Designing a nanobody against a Sphingomonas PqqD family protein

The target is a PqqD family protein from an unclassified Sphingomonas. Its site spans several helices and the neighbouring strands.

Target sequence: MIDDHSIIRRRPDLITADVDGESIVLNSVTGTFYQLNASAARIWQLVESPQTLAAMVAHLTERFDVTAEQCRVDVLELIESLQGRGLVETA

Starting nanobody: QVQLVESGGGLVQAGGSLRLSCAVSGRTFIFAIFGWFRQAPGKEREFVATISWFDGYTLYADSVKGRFTISRDTAKNMVFLQMNSLKIEDTALYYCAVQRPFVVGSSYNEDGYDYWGQGTQVTVSS

Every structure and binding effect here is computed, and none is an experimental finding. Numbering runs sequentially along each chain, without an antibody scheme. Each candidate makes its swaps in the binder and is compared with its parent, the best design so far.

1. Q: Should Thr28 to Tyr with Phe31 to Tyr be avoided? A: Yes, predicted binding drops. In CDR1, position 28 stays peripheral, while residue 31 loses target Leu60 and Val75. A hydroxyl may suit this hydrophobic pocket poorly.

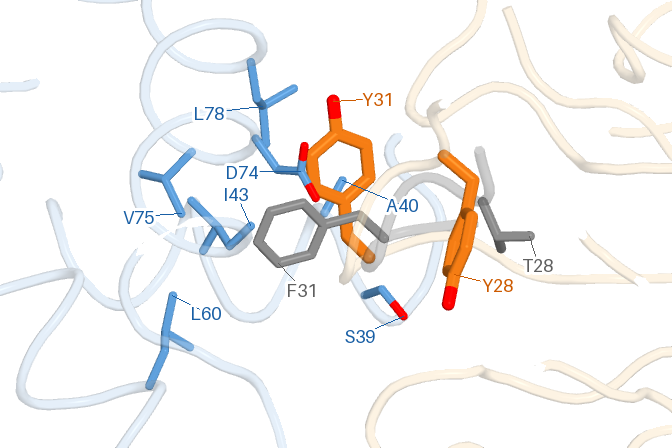
Phe31 to Tyr and Thr28 to Tyr, with old side chains gray, new ones orange, and target residues including Leu60 and Val75 blue. Only one of the repeated predictions is pictured each time, with dashes for its possible hydrogen bonds; some don't hold up in repeat predictions, and the text doesn't count them.

2. Q: Say we engineer Phe102 to Ala into CDR3. Gain, loss, or no real change? A: No real change is predicted, so Phe stays. Alanine gives up the ring's packing against target Leu36, Leu78, Ser81, Leu82 and Arg85. Binder Val103 picks up Leu82, which may partly compensate.

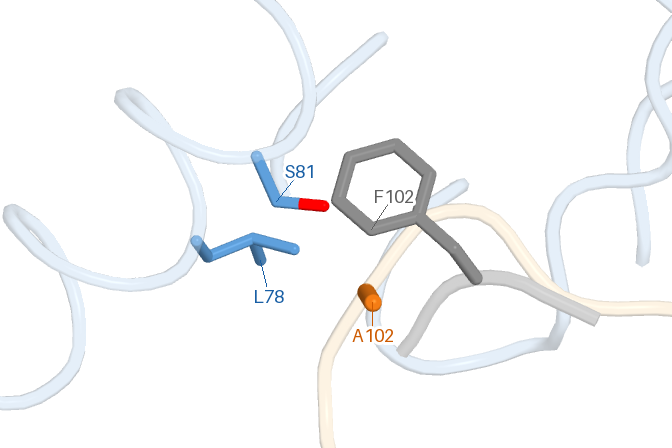
Phe102 to Ala by target Leu78 and Ser81, with the old binder overlaid on the new pose.

3. Q: Is complex formation favoured or disfavoured by Thr28 to Pro with Asp55 to Leu? A: Disfavoured, in the model. Position 28 only grazes the target. In CDR2, leucine still meets target Phe64 and Arg42 but cannot keep the salt bridge to the arginine, a plausible cost.

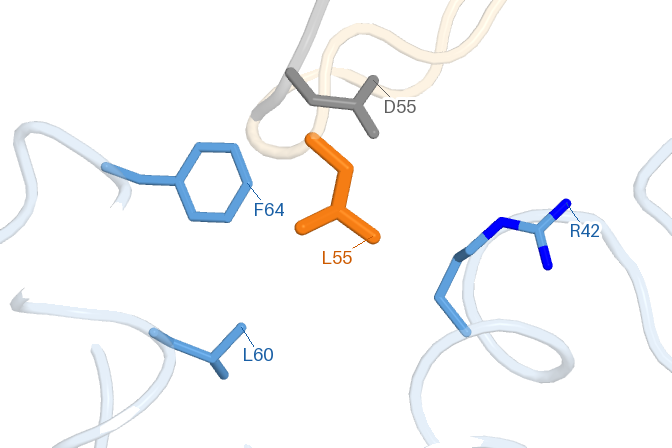
Asp55 to Leu beside target Arg42 and Phe64.

4. Q: Does Val103 to Ser with Tyr108 to Gly improve recognition? A: No; predicted recognition is unaffected, and neither is kept. Serine loses packing on target Gln35 but retains the hydrogen bond between their backbones. Binder Tyr108 has little contact to lose.

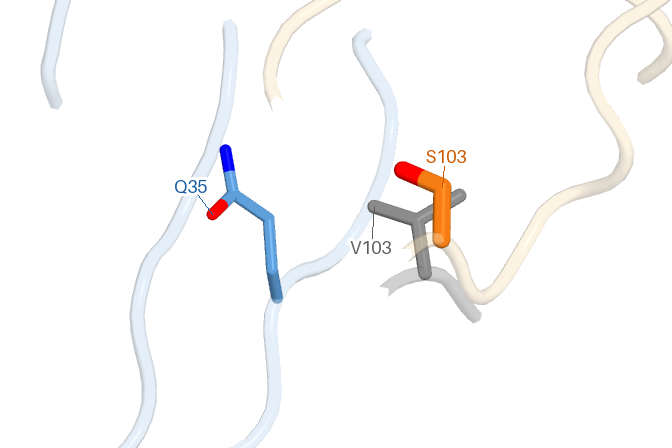
Val103 to Ser beside target Gln35.

5. Q: How would binding shift with Phe102 to Gln and Ser107 to Lys? A: It is predicted to weaken sharply. No reliable pose emerges, so the new contacts are unknown. The swaps remove a ring from the target's leucine-rich patch and a hydroxyl bonded to target Glu22.

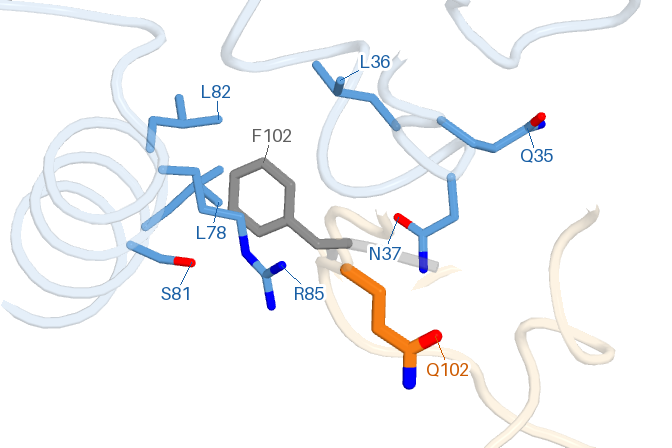
Phe102 to Gln with target Leu36, Leu78 and Leu82.

6. Q: Should Arg27 to Met with Phe54 to Tyr be avoided? A: Yes, modelled binding drops. Tyrosine keeps the old ring's target partners, Ser39, Arg42 and Phe64. Methionine forfeits the salt bridge to target Asp74, and nearby binder Phe29 loses its packing, so a loosened CDR1 may be responsible.

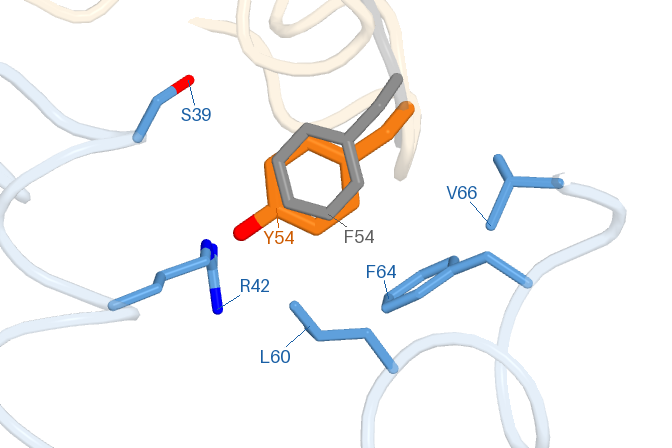
Phe54 to Tyr beside target Ser39, Arg42 and Phe64.

7. Q: Say we introduce Phe54 to Leu. Gain, loss, or no real change? A: A large predicted gain, and the swap is carried forward. Leucine keeps target Phe64 while releasing Ser39 and Arg42. Binder Phe31 now reaches target Ala40, and its backbone hydrogen bond moves from Ser39 to Asn37. The smaller side chain may let neighbouring loops settle better.

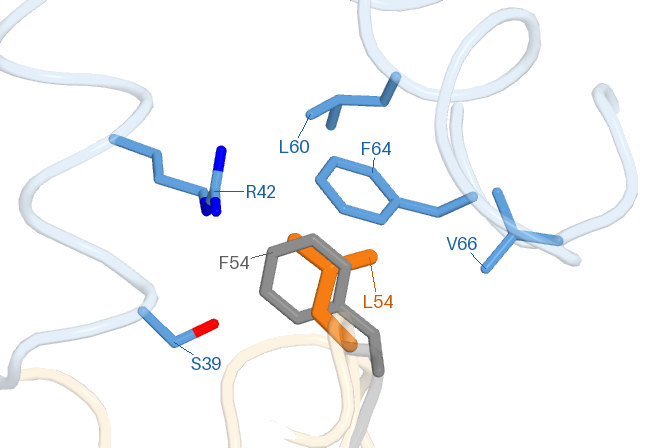
Phe54 to Leu beside target Ser39, Arg42 and Phe64.

8. Q: Is complex formation favoured or disfavoured by Phe29 to Ser with Val103 to Ser? A: Favoured, the model predicts, and both are kept. Residue 29 stops packing against target Asp74 and Glu77, and binder Arg27 gains a salt bridge to Glu77. Ser103 holds only its backbone bond to target Gln35. Removing the ring may give the arginine room, though that swap is never tested alone.

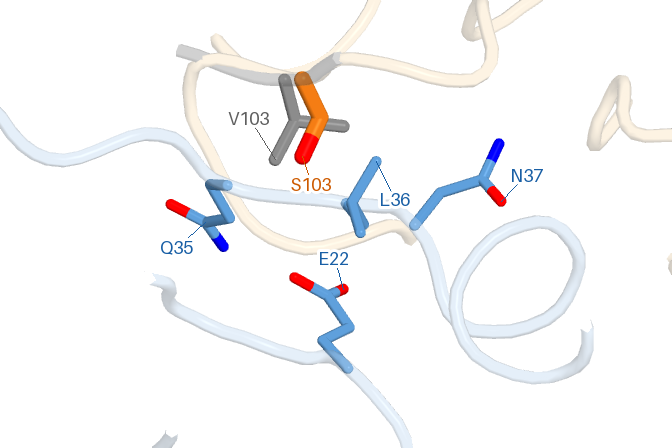
Val103 to Ser near target Gln35 and Asn37.

9. Q: Does Val104 to Leu confer improved recognition? A: No; computed recognition is about the same, and valine stays. Either side chain merely brushes target Gln35, so the extra carbon apparently finds nothing to grip.

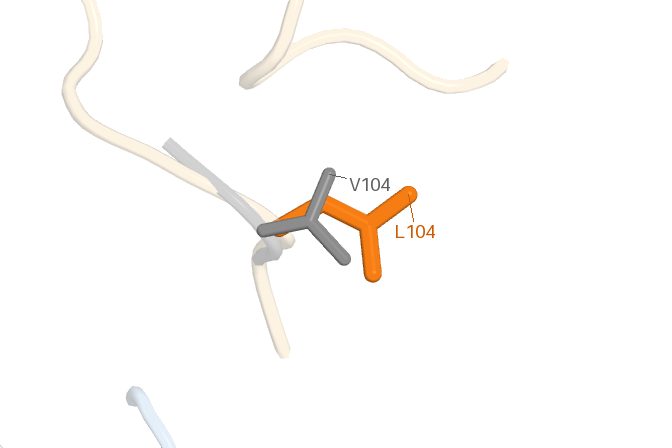
Val104 to Leu, with no target residue near enough to draw.

10. Q: How would binding shift with Leu54 to Ala and Phe102 to Tyr? A: It is expected to weaken greatly. Alanine still touches target Phe64. Tyrosine hydrogen-bonds to target Arg85 but leaves Leu78, Ser81 and Leu82. Since alanine at 102 sheds packing harmlessly, the added hydroxyl or the shrinkage at 54 may matter more.

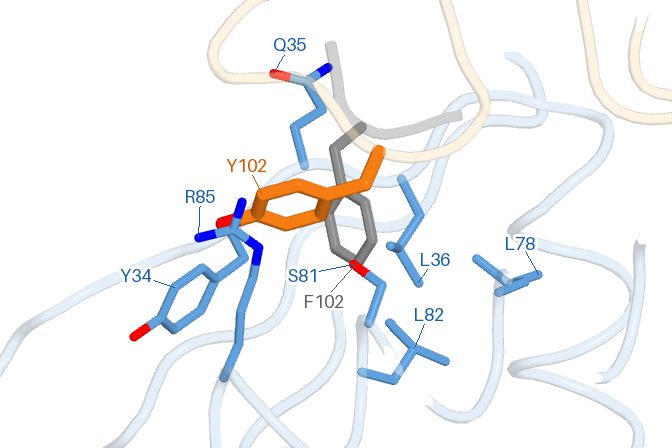
Phe102 to Tyr among target Leu36, Leu78, Leu82 and Arg85.

11. Q: Should Arg100 to Ser with Ser103 to Tyr be avoided? A: No, the pair boosts predicted binding and is carried forward. Residue 100 keeps its backbone bond to target Asn37. Tyr103 retains the backbone pairing with target Gln35, lies across Glu22, Gln35, Leu36 and Asn37, and hydrogen-bonds to Glu22. Binder Ser52, Gly105 and Ser107 also gain hydrogen bonds. A ring with a polar tip plausibly suits this partly polar surface, although Ser100 may contribute.

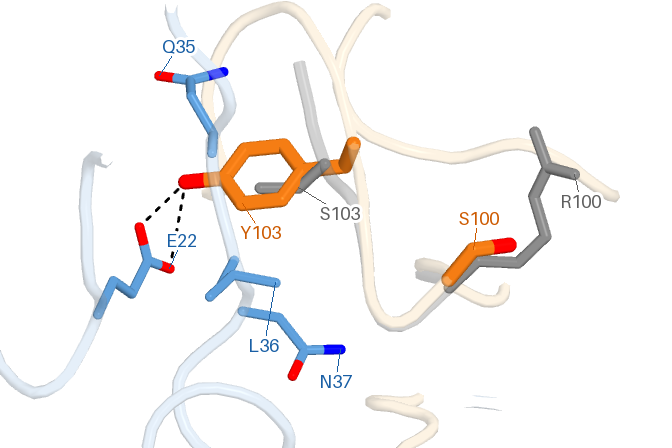
Ser103 to Tyr and Arg100 to Ser by target Glu22, Gln35 and Asn37.

12. Q: Say we engineer in Phe102 to Tyr and Tyr103 to Asn. Gain, loss, or no real change? A: A large predicted loss. Residue 102 leaves the target's leucines for Glu77, while residue 103 trades its network around target Glu22 and Gln35 for a backbone bond to Asn37. CDR3 appears to slip from its seat.

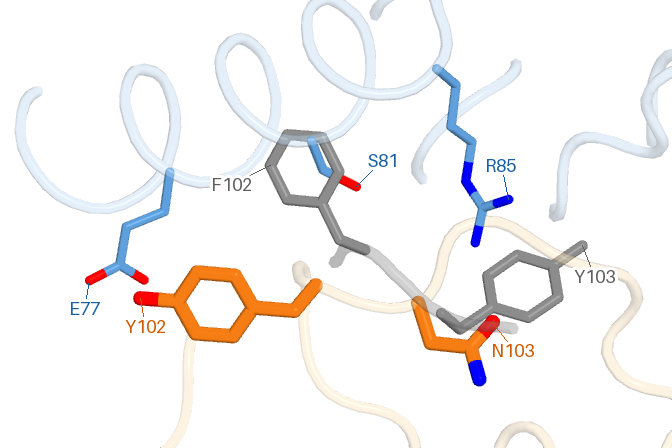
Phe102 to Tyr and Tyr103 to Asn by target Glu77, Ser81 and Arg85, with the old binder overlaid on the new pose.

13. Q: Is complex formation favoured or disfavoured by Ile30 to Tyr with Ser52 to Leu? A: Strongly disfavoured, by prediction. Tyrosine keeps target Val66 and Cys71 and bonds to Thr67's backbone. Leucine replaces a hydrogen bond to target Ser39 with packing on Ala38, Ser39 and Arg42. The binder shifts and its salt bridge to target Glu77 breaks, suggesting too much bulk.

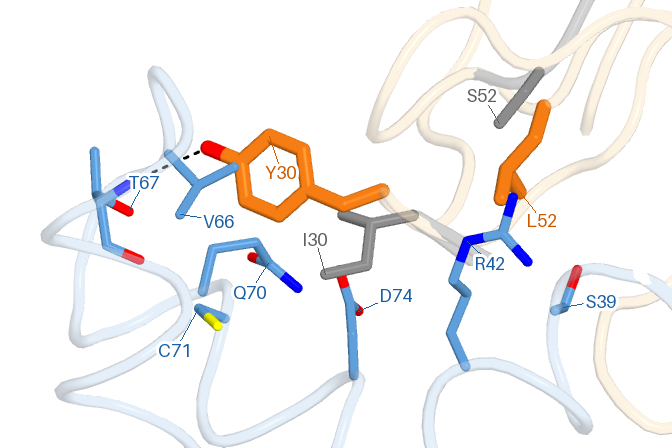
Ile30 to Tyr and Ser52 to Leu near target Ser39, Arg42, Val66 and Thr67.

14. Q: Does Phe31 to Glu with Phe102 to Tyr improve recognition? A: No, predicted recognition worsens greatly. The model cannot place the binder with confidence. Burying a charge among target Ile43, Leu60, Val75 and Leu78 is probably costly, but the tyrosine may share the blame.

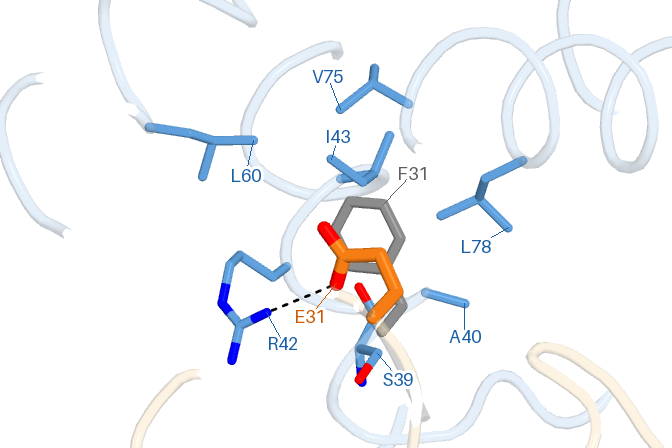
Phe31 to Glu with target Ile43, Leu60, Val75 and Leu78.

15. Q: How would binding shift with Phe102 to Ile and Tyr103 to Ser? A: It is predicted to weaken. Isoleucine keeps all of phenylalanine's partners, whereas serine retains only the backbone pairing with target Gln35. Losing tyrosine's packing and its bond to target Glu22 seems the likelier cause.

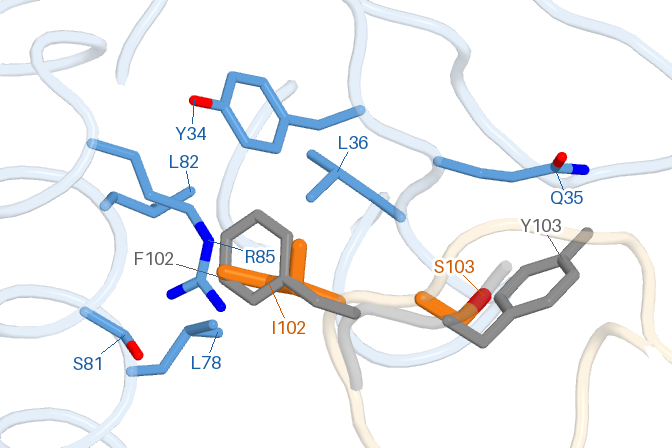
Phe102 to Ile and Tyr103 to Ser by target Gln35, Leu36 and Leu82.

16. Q: Should Phe31 to Tyr on its own be avoided? A: Yes, computed binding drops steeply. The ring again loses target Leu60 and Val75. Only a hydroxyl is added, which suggests that the pocket cannot accommodate a polar tip.

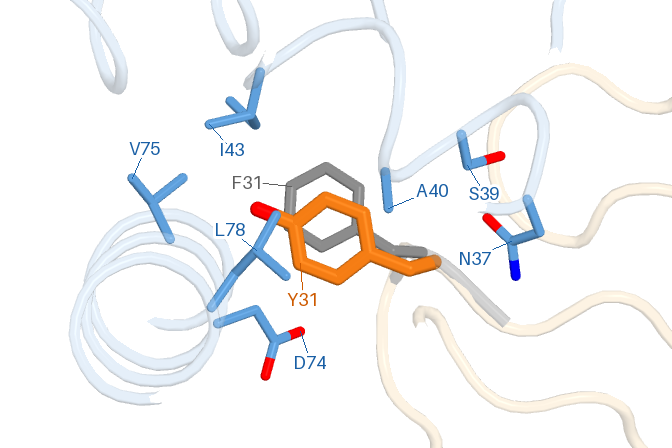
Phe31 to Tyr among target Ile43, Val75 and Leu78.

17. Q: Say we introduce Gly105 to Asn. Gain, loss, or no real change? A: A large loss, in the model. Binder residues 105 and 103 each lose a backbone hydrogen bond to target Gln35, and binder Phe102 loses target Tyr34. Glycine probably permits a close approach that a side chain disturbs.

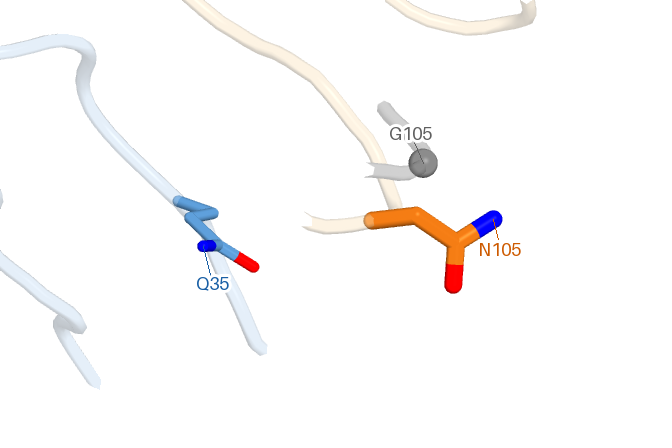
Gly105 to Asn beside target Gln35.

18. Q: Is complex formation favoured or disfavoured by Ile30 to Val with Ser52 to Ala? A: Heavily disfavoured, the model predicts. Valine no longer reaches target Val66 and Cys71, and alanine cannot hydrogen-bond to target Ser39. Either trimming could account for the loss.

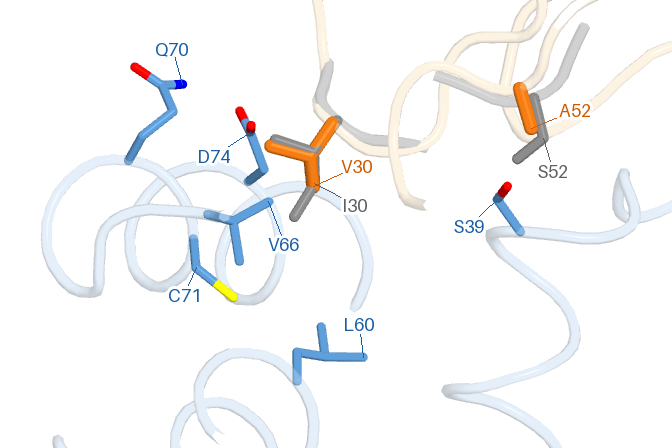
Ile30 to Val and Ser52 to Ala near target Ser39, Val66 and Cys71.

19. Q: Does Phe31 to Leu with Asp55 to Glu improve recognition? A: No; predicted recognition is essentially unchanged, and neither is kept. Leucine touches less of the pocket but holds target Ile43 and Leu78. Glutamate preserves the salt bridge to target Arg42 and bonds to Ser39 in place of binder Ser52. Gains and losses may cancel.

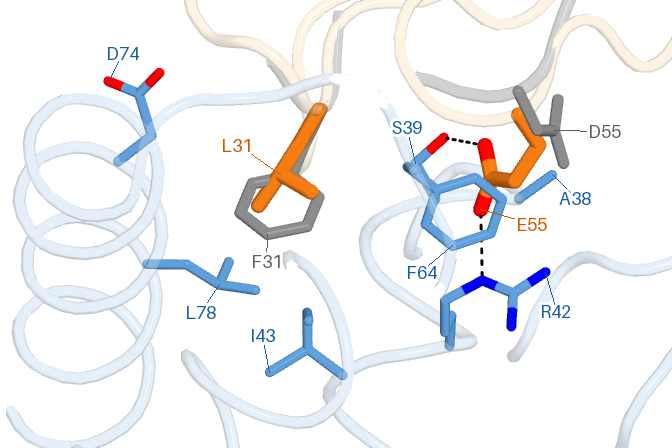
Phe31 to Leu and Asp55 to Glu near target Ser39, Arg42, Ile43 and Leu78.

The best design overall is candidate 11, which carries Phe29 to Ser, Phe54 to Leu, Arg100 to Ser and Val103 to Tyr. Its interface is confidently modelled, and it is predicted to bind far better than the start.

Final sequence: QVQLVESGGGLVQAGGSLRLSCAVSGRTSIFAIFGWFRQAPGKEREFVATISWLDGYTLYADSVKGRFTISRDTAKNMVFLQMNSLKIEDTALYYCAVQSPFYVGSSYNEDGYDYWGQGTQVTVSS

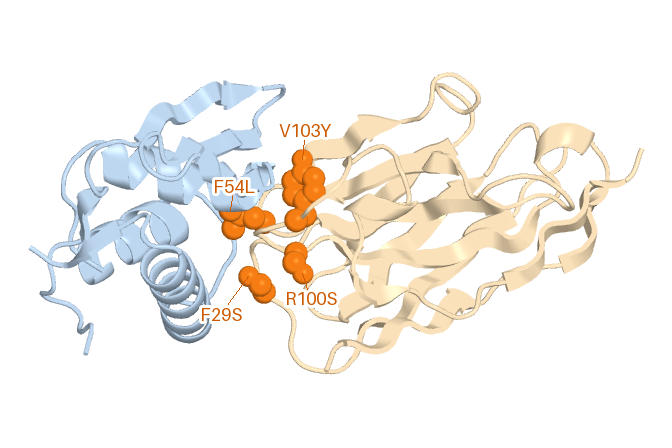
The final complex, with the target pale blue, the binder pale orange and the changed side chains as orange spheres.

So what does this target want? In CDR1, the predictions favour a nonpolar side chain at 31, Phe or perhaps Leu, in the pocket between the target's helices. They also favour Ile30 against target Val66 and Cys71, and Arg27 facing target Asp74 and Glu77, with a small residue at 29. In CDR2, they favour Ser52 by target Ser39, leucine at 54 on target Phe64, and an acid at 55 for target Arg42.

In CDR3, the predictions favour backbone hydrogen bonds to target Gln35 and Asn37, tyrosine at 103 reaching target Glu22, and glycine at 105. Binder Phe102 covers the leucine-rich patch, though alanine is tolerated in the starting design. They disfavour polar groups at 31 and, with less certainty because those swaps come in pairs, polar groups at 102, lost salt bridges, and resizing 30 and 52 together.